The target is a cyclophilin-like domain-containing protein from Acidaminobacter sp.

Target sequence: MIITAGSYNFTVTLEKNSSAEALKQYLANEPVTLSLDDYAGMEKVGDLGTTLPRNDTQITTISGDVILYLGDQFSIYYGKNSWNFTMLGHIDDVEHLEEALGKGSIEVTLSLN

Starting nanobody, numbered sequentially along the chain: QVQLVETGGGLVQPGGSLKLSCAASGSTFPPDQMGWYRQAPGKQRELVATMDADGNAFSEDSVKGRFTISRDNAKNTVYLQMNSLKPEDTAVYYCNAKDYEDYPDFYWGQGTQVTVSS

The predicted pose of the binder on its target:
Amino acid sequence: MIITAGSYNFTVTLEKNSSAEALKQYLANEPVTLSLDDYAGMEKVGDLGTTLPRNDTQITTISGDVILYLGDQFSIYYGKNSWNFTMLGHIDDVEHLEEALGKGSIEVTLSLN
Amino acid sequence: QVQLVETGGGLVQPGGSLKLSCAASGSTFPPDQMGWYRQAPGKQRELVATMDADGNAFSEDSVKGRFTISRDNAKNTVYLQMNSLKPEDTAVYYCNAKDYEDYPDFYWGQGTQVTVSS
Repeated sequence: MIITAGSYNFTVTLEKNSSAEALKQYLANEPVTLSLDDYAGMEKVGDLGTTLPRNDTQITTISGDVILYLGDQFSIYYGKNSWNFTMLGHIDDVEHLEEALGKGSIEVTLSLN
Repeated sequence: QVQLVETGGGLVQPGGSLKLSCAASGSTFPPDQMGWYRQAPGKQRELVATMDADGNAFSEDSVKGRFTISRDNAKNTVYLQMNSLKPEDTAVYYCNAKDYEDYPDFYWGQGTQVTVSS
């Protein structure tokens, strides 16, 4: 999966679970654009536009973690948080992630390759 | 509607100690998790320590053995005992509370400044 933020593209290795499979089906016909907001200096989060199956487990996040919260919130983490989350995947190379996400609200595009 | 108020921050020398306190108000039950996060200037907010309502604690590797989290559920209060403080511990420390109720936000305090310098 690819996350596009402005001129940056991030390759995401998806988790092998029913949530990540459902995300692939959601993206199967066309890319999806999301509006994400900063939350607490740790994540960019927003509505996915659909509800996916939950596979919640205790997760302590690291930068690049791609998280599903409550089945319908899509999140890209750049900070550390600890709670019951569904792991969707992880960004392979986080070197420019904070630069790409910037401050405030951002639009990102999710696509399959 | 949970409100969180931190106290106990300040200026200390390296090797010194501080105890942070955070009281939660507006809840009829203890939060399912309370914890401490910190944010240094120009850095992202990071987890420091958490404790669930049953007393199970977690601490980040960088503070293990130096910081101890505790709770007083009767007062809905979480504490952070900070020993052997280092300059890299300098940050704003935020109290956090989470509940398993699927409503919607994690709760944050306004933060308390901790400065470790000689």

All structures and binding outcomes here are computed predictions, not measurements.

## Mutant 1

Does the nanobody bind more tightly or more loosely with Asp99→Asn, Asp102→Lys, Pro104→Leu and Phe106→Ala? More tightly, by prediction, and this mutant becomes the working design.

In CDR3, Phe106 lies against the target's Tyr39, Tyr69, Trp83 and Phe85, whereas the small Ala106 meets Tyr39 and Ala40. The pose shifts, Leu104 packs against target Tyr39, and Asn99 makes a backbone hydrogen bond to that tyrosine. Lys102 has no steady partner. The loop may seat better, but no single substitution can take the credit.

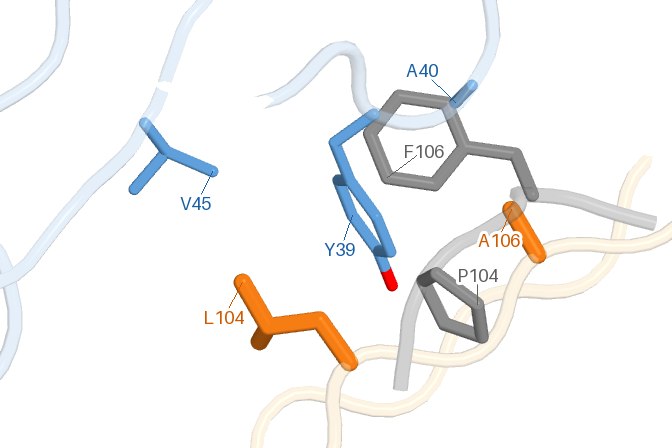
Phe106→Ala and Pro104→Leu, with the old binder laid onto the new pose, old side chains gray, new ones orange, and target Tyr39, Ala40 and Val45 blue. Here and below, any dashes link polar atoms that lie close in one sampled model; the text follows the consensus of the predictions, so the two can differ.

## Mutant 2

If Phe58→Tyr, Lys98→Arg, Leu104→Ile and Asp105→Gly were the only changes, would predicted binding remain the same? Yes, roughly, so the working design stays.

Tyr58 adds a hydrogen bond to target Thr60, and Arg98 a salt bridge to target Glu43. However, binder positions 100 and 104 lose packing against target Tyr39, which may cancel the gains.

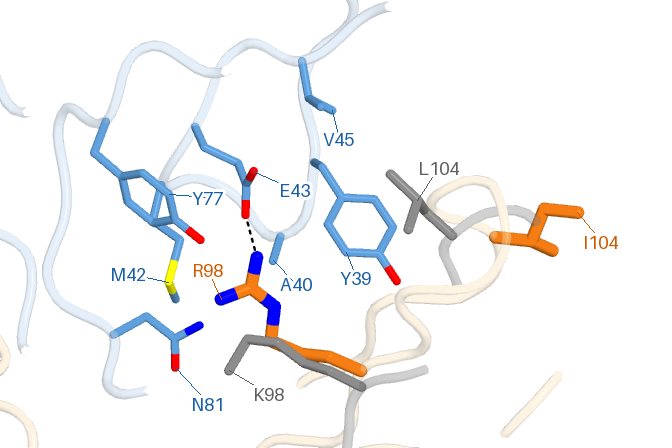
Lys98→Arg and Leu104→Ile near target Tyr39 and Glu43.

## Mutant 3

Any binding penalty from Glu101→Ser and Asp105→Arg? None; the prediction is a bonus, and both are kept.

Ser101 grazes target Leu70, position 105 keeps its backbone hydrogen bond to target Tyr39, and Leu104 now also rests on target Tyr69. That added packing may help, since neither new side chain gains a firm contact.

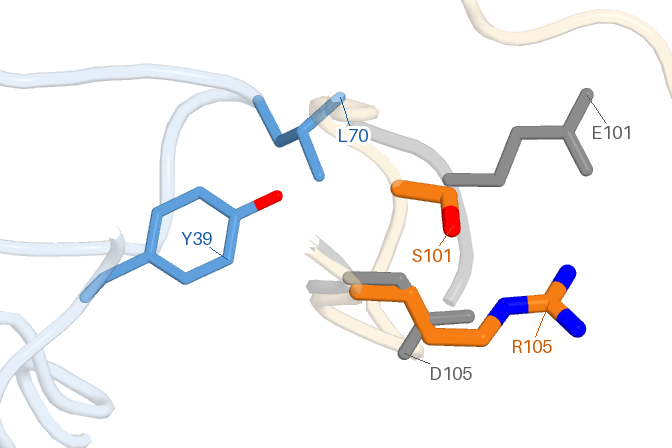
Asp105→Arg and Glu101→Ser with target Tyr39 and Leu70.

## Mutant 4

Do Phe58→Leu, Tyr100→Arg and Arg105→Tyr tighten or loosen binding? They are predicted to loosen it greatly, and are dropped.

In the working design, Tyr100 sits among the four target aromatics that Phe106 once touched, and hydrogen-bonds to target Glu43, Tyr77 and Asn81. Phe58 covers target Thr60 and Ser82. Replacing these rings could be costly, but the mutant has no reliable pose to inspect.

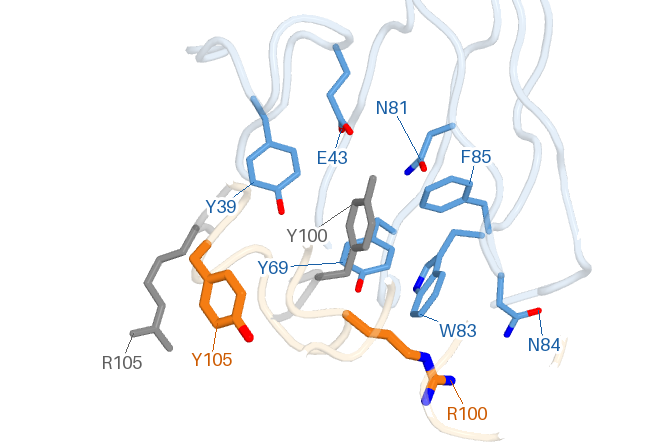
Tyr100→Arg and Arg105→Tyr with target Tyr39, Tyr69, Trp83 and Phe85.

## Mutant 5

Would binding hold steady with Asp32→Phe, Lys98→Leu and Arg105→Met? No, modelled binding falls sharply, and the working design stands.

In CDR1, Phe32 loses the contact Asp32 makes with target Trp83. Leu98 only brushes target Tyr39, where lysine packs, while Met105 preserves the backbone bond. The lost tryptophan contact is one plausible cause.

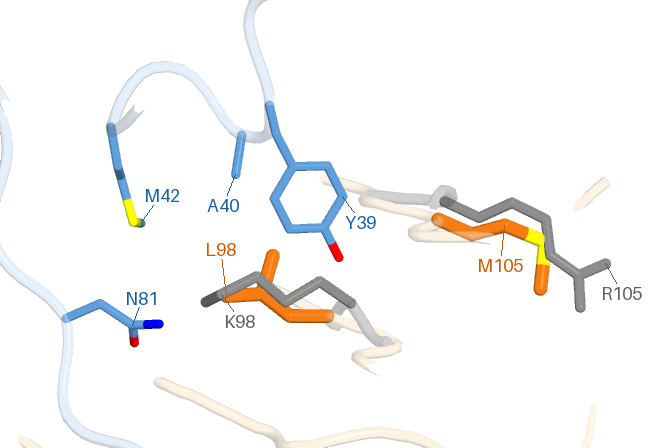
Lys98→Leu and Arg105→Met beside target Tyr39 and Ala40.

## Mutant 6

Is there a cost to Phe29→Ser, Phe58→Tyr, Lys98→Arg and Ala106→Tyr? Yes, a predicted penalty, so none is kept.

Position 29 has no steady contact either way, and both new tyrosines keep their predecessors' partners. Arg98 again pairs with target Glu43, and Tyr100 again loses target Tyr39. The salt bridge appears insufficient to carry this set.

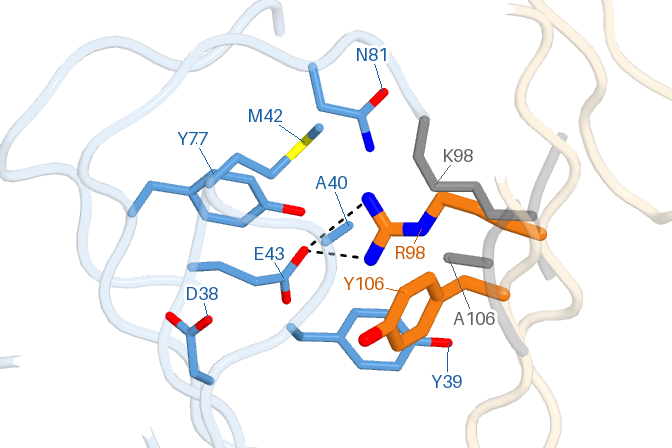
Lys98→Arg and Ala106→Tyr with target Tyr39, Ala40 and Glu43.

## Mutant 7

Is the mutant with Thr50→Gln and Lys102→Arg a tighter or a looser binder? Much looser, as computed, and it is discarded.

Thr50 lightly touches target Asn81 and Ser82, and Lys102 skims target Leu70. A longer glutamine might crowd the interface, but without a dependable pose the cause remains open.

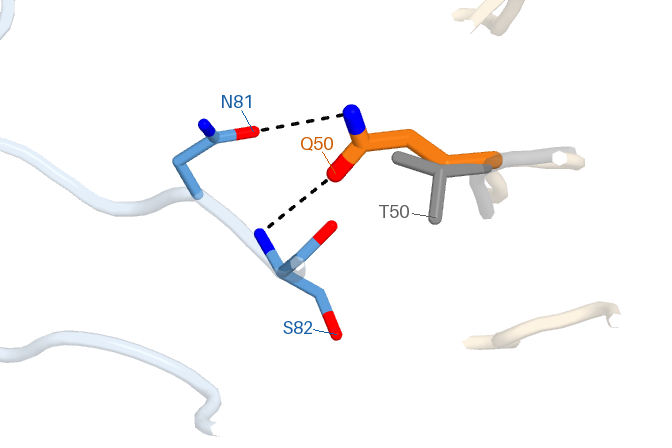
Thr50→Gln beside target Asn81 and Ser82.

## Mutant 8

With only Phe58→Tyr and Ala106→Tyr, would binding be unchanged? No, it is predicted to drop steeply, and the pair is set aside.

Tyr58 still lies on target Thr60 and Ser82, and Tyr106 on target Tyr39 and Ala40, so the contacts do not explain the loss. Mutant 6 contains both and suffers less, suggesting that Ser29 or Arg98 partly compensates.

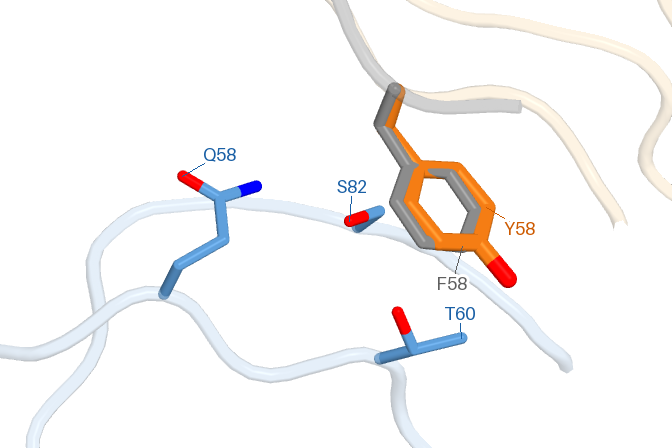
Phe58→Tyr near target Gln58, Thr60 and Ser82.

## Mutant 9

Any penalty from Ala53→Ser and Lys98→Gln? Yes, a large one in the model, so neither is retained.

Ala53 has no steady target contact, while Lys98 leans on target Tyr39. That makes glutamine the likelier culprit, though the mutant's pose is too uncertain to tell.

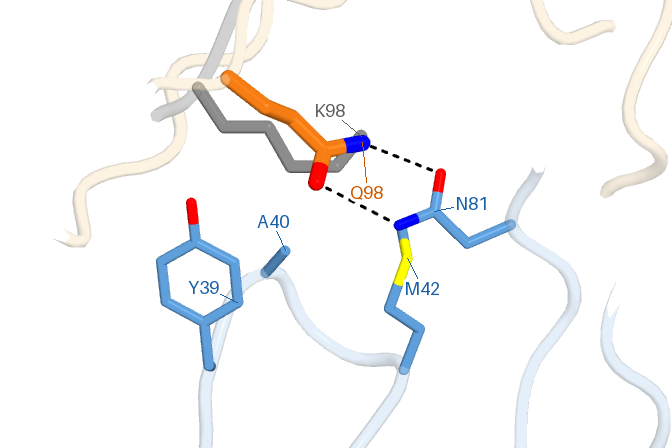
Lys98→Gln with target Tyr39, Ala40, Met42 and Asn81.

## Mutant 10

Do Asp52→Ser and Phe58→Tyr give a tighter or a looser binder? Tighter, by prediction, and both join the working design.

These CDR2 positions keep their target partners: Trp83 for Ser52, and Thr60 and Ser82 for Tyr58. A small neutral serine may suit the tryptophan better than a carboxylate, which is costly to shield from water. Because Tyr58 is acceptable here, suspicion for mutant 8 shifts toward the bulky Tyr106.

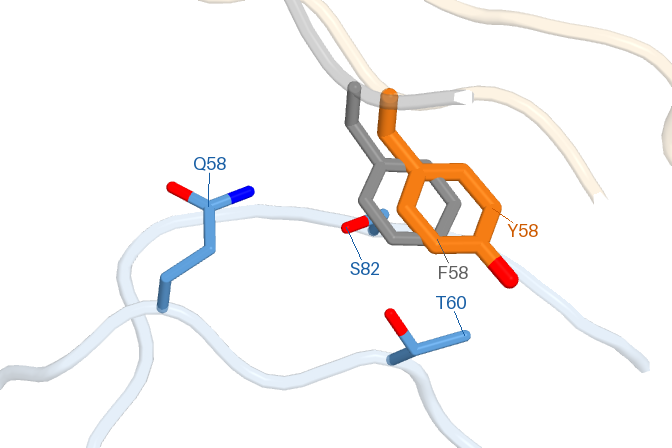
Phe58→Tyr with target Gln58, Thr60 and Ser82.

## Mutant 11

Would binding stay the same after Tyr58→Val, Tyr100→Arg and Leu104→Phe? No, a large decrease is expected, and the working design stays.

Three packing residues change at once, including Leu104, which lies against target Tyr39, Val45 and Tyr69. No trustworthy pose emerges. As in mutant 4, Arg100 arrives with the loss of the ring at 58, so their effects cannot be separated.

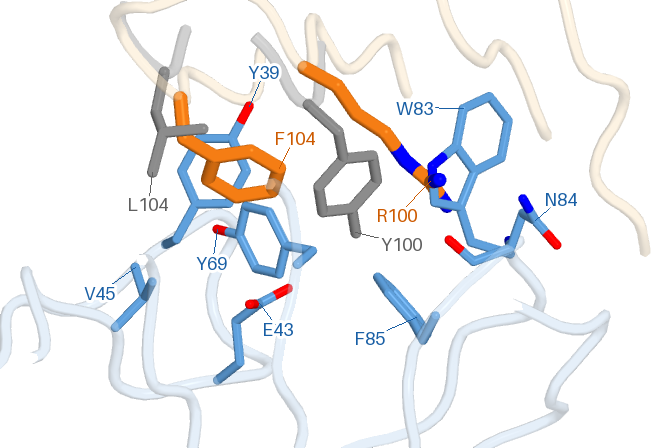
Tyr100→Arg and Leu104→Phe, laid onto the earlier design's pose, near target Tyr39, Val45, Tyr69 and Trp83.

## Mutant 12

Do Lys98→Leu, Tyr103→Pro and Arg105→Glu carry a penalty? No, they bring a predicted gain, and all are carried forward.

Leu98 packs against target Ala40 instead of Tyr39, Pro103 has no steady contact, and Glu105 keeps the backbone bond. Lys102 now reaches target Leu70 and forms a salt bridge with target Asp72, although Asn99 and Tyr100 give up some contacts. Proline may help by restricting the loop's shape. Leu98 also appears in mutant 5, pointing to Phe32 or Met105 as the trouble there.

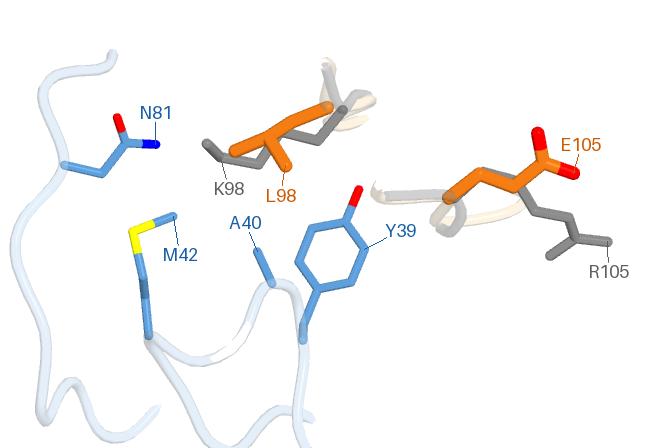
Lys98→Leu and Arg105→Glu beside target Tyr39 and Ala40.

## Mutant 13

Is binding tighter or looser with Asn99→Ala and Tyr100→His? Looser, in the model, so both are dropped.

Ala99 makes backbone hydrogen bonds to target Tyr39 and Tyr69. His100 bonds to Tyr69 and still touches Trp83, but lacks tyrosine's reach to target Phe85, Tyr77 and Asn81. Binder Asp32 also leaves Trp83. These losses may together outweigh the new bonds.

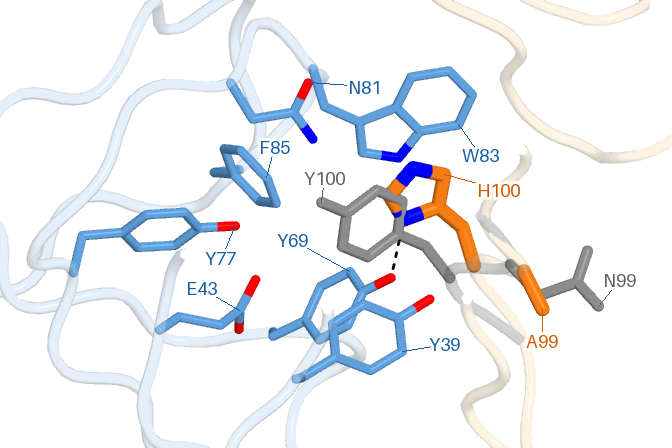
Tyr100→His and Asn99→Ala among target Tyr39, Tyr69, Tyr77 and Trp83.

## Mutant 14

Would Asp32→Asn, Leu104→Ala and Ala106→Gly leave binding as it is? No, computed binding weakens greatly, and none is kept.

Asn32 still meets target Trp83, but Ala104 no longer reaches target Tyr69, and Gly106 loses target Ala40 and hardly touches Tyr39. Gln33 and Tyr100 also lose hydrogen bonds to target Asn81 and Tyr77, respectively. Trimming these nonpolar side chains probably removes useful packing.

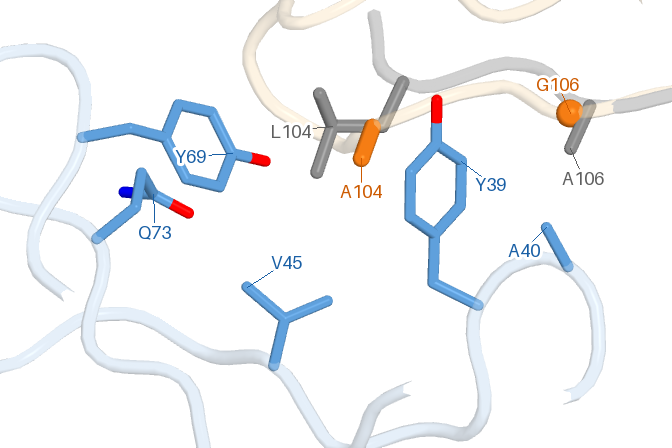
Leu104→Ala and Ala106→Gly with target Tyr39, Ala40 and Tyr69.

## Mutant 15

Any cost from Gln33→Val and Ala106→Tyr? Yes, a heavy predicted one, and the working design stands.

Gln33 hydrogen-bonds to target Asn81 and the Ser82 backbone while resting on Trp83. Valine's side chain cannot make such bonds, and Tyr106 is already suspect. Either could be responsible, and no reliable pose distinguishes them.

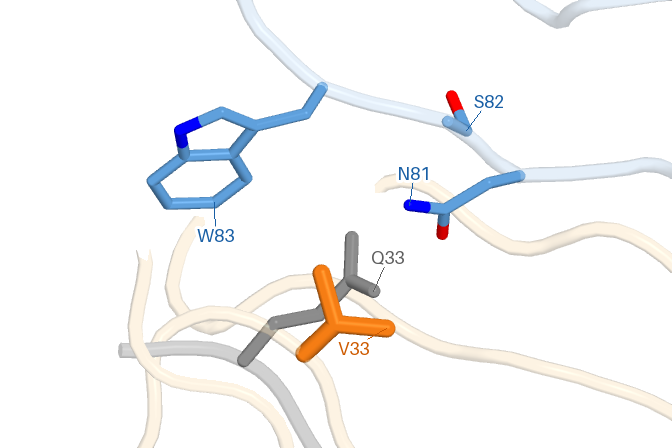
Gln33→Val beside target Asn81, Ser82 and Trp83.

## Mutant 16

Do Tyr100→Lys and Glu105→Ser make a tighter or a looser binder? Neither; predicted affinity about matches the working design, which is retained.

Lys100 gives up tyrosine's contacts with target Tyr77, Asn81 and Phe85, but packs against Tyr39, Tyr69 and Trp83 and makes a backbone hydrogen bond to Tyr69. Its long chain and positive charge may suit these rings well enough to compensate. Ser105 preserves the backbone bond to target Tyr39.

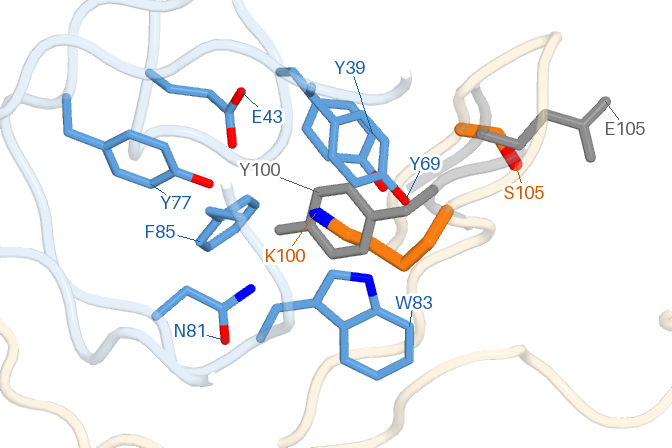
Tyr100→Lys and Glu105→Ser among target Tyr39, Tyr69 and Trp83.

## What the predictions favor

The best design is mutant 12, which accumulates the substitutions of mutants 1, 3, 10 and 12 and is predicted to bind far better than the start.

Final sequence: QVQLVETGGGLVQPGGSLKLSCAASGSTFPPDQMGWYRQAPGKQRELVATMSADGNAYSEDSVKGRFTISRDNAKNTVYLQMNSLKPEDTAVYYCNALNYSKPLEAYWGQGTQVTVSS

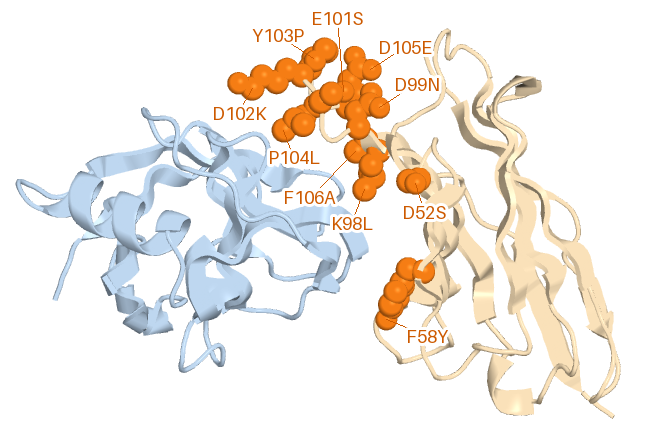
The whole final complex, with the target pale blue, the binder pale orange and side chains that differ from the start as orange spheres.

The predictions favor a CDR3 fitted around the target's aromatic residues. Binder Tyr100 combines packing against Tyr69, Trp83 and Phe85 with hydrogen bonding, although lysine does about as well alongside Ser105. Near target Tyr39 and Ala40, the favored residues are a nonpolar leucine at 104, a small alanine at 106, and leucine or lysine at 98. Positions 99 and 105 bond through the backbone, a contact that survives varied side chains, while Lys102 supplies a positive charge for target Asp72.

Along the target's Lys80 to Trp83 stretch, the favored binder offers polar Asp32, Gln33 and Ser52, an aromatic ring at 58, and the unvaried framework residues Tyr37, Leu47 and Glu60.

Because every mutant combines substitutions, the warnings are inferences. The predictions discourage tyrosine at 106, shrinking 104 and 106 together, and pairing Arg100 with a nonaromatic residue at 58. They also argue against added bulk at 32 or 50, and against removing the hydrogen-bonding side chain at 33.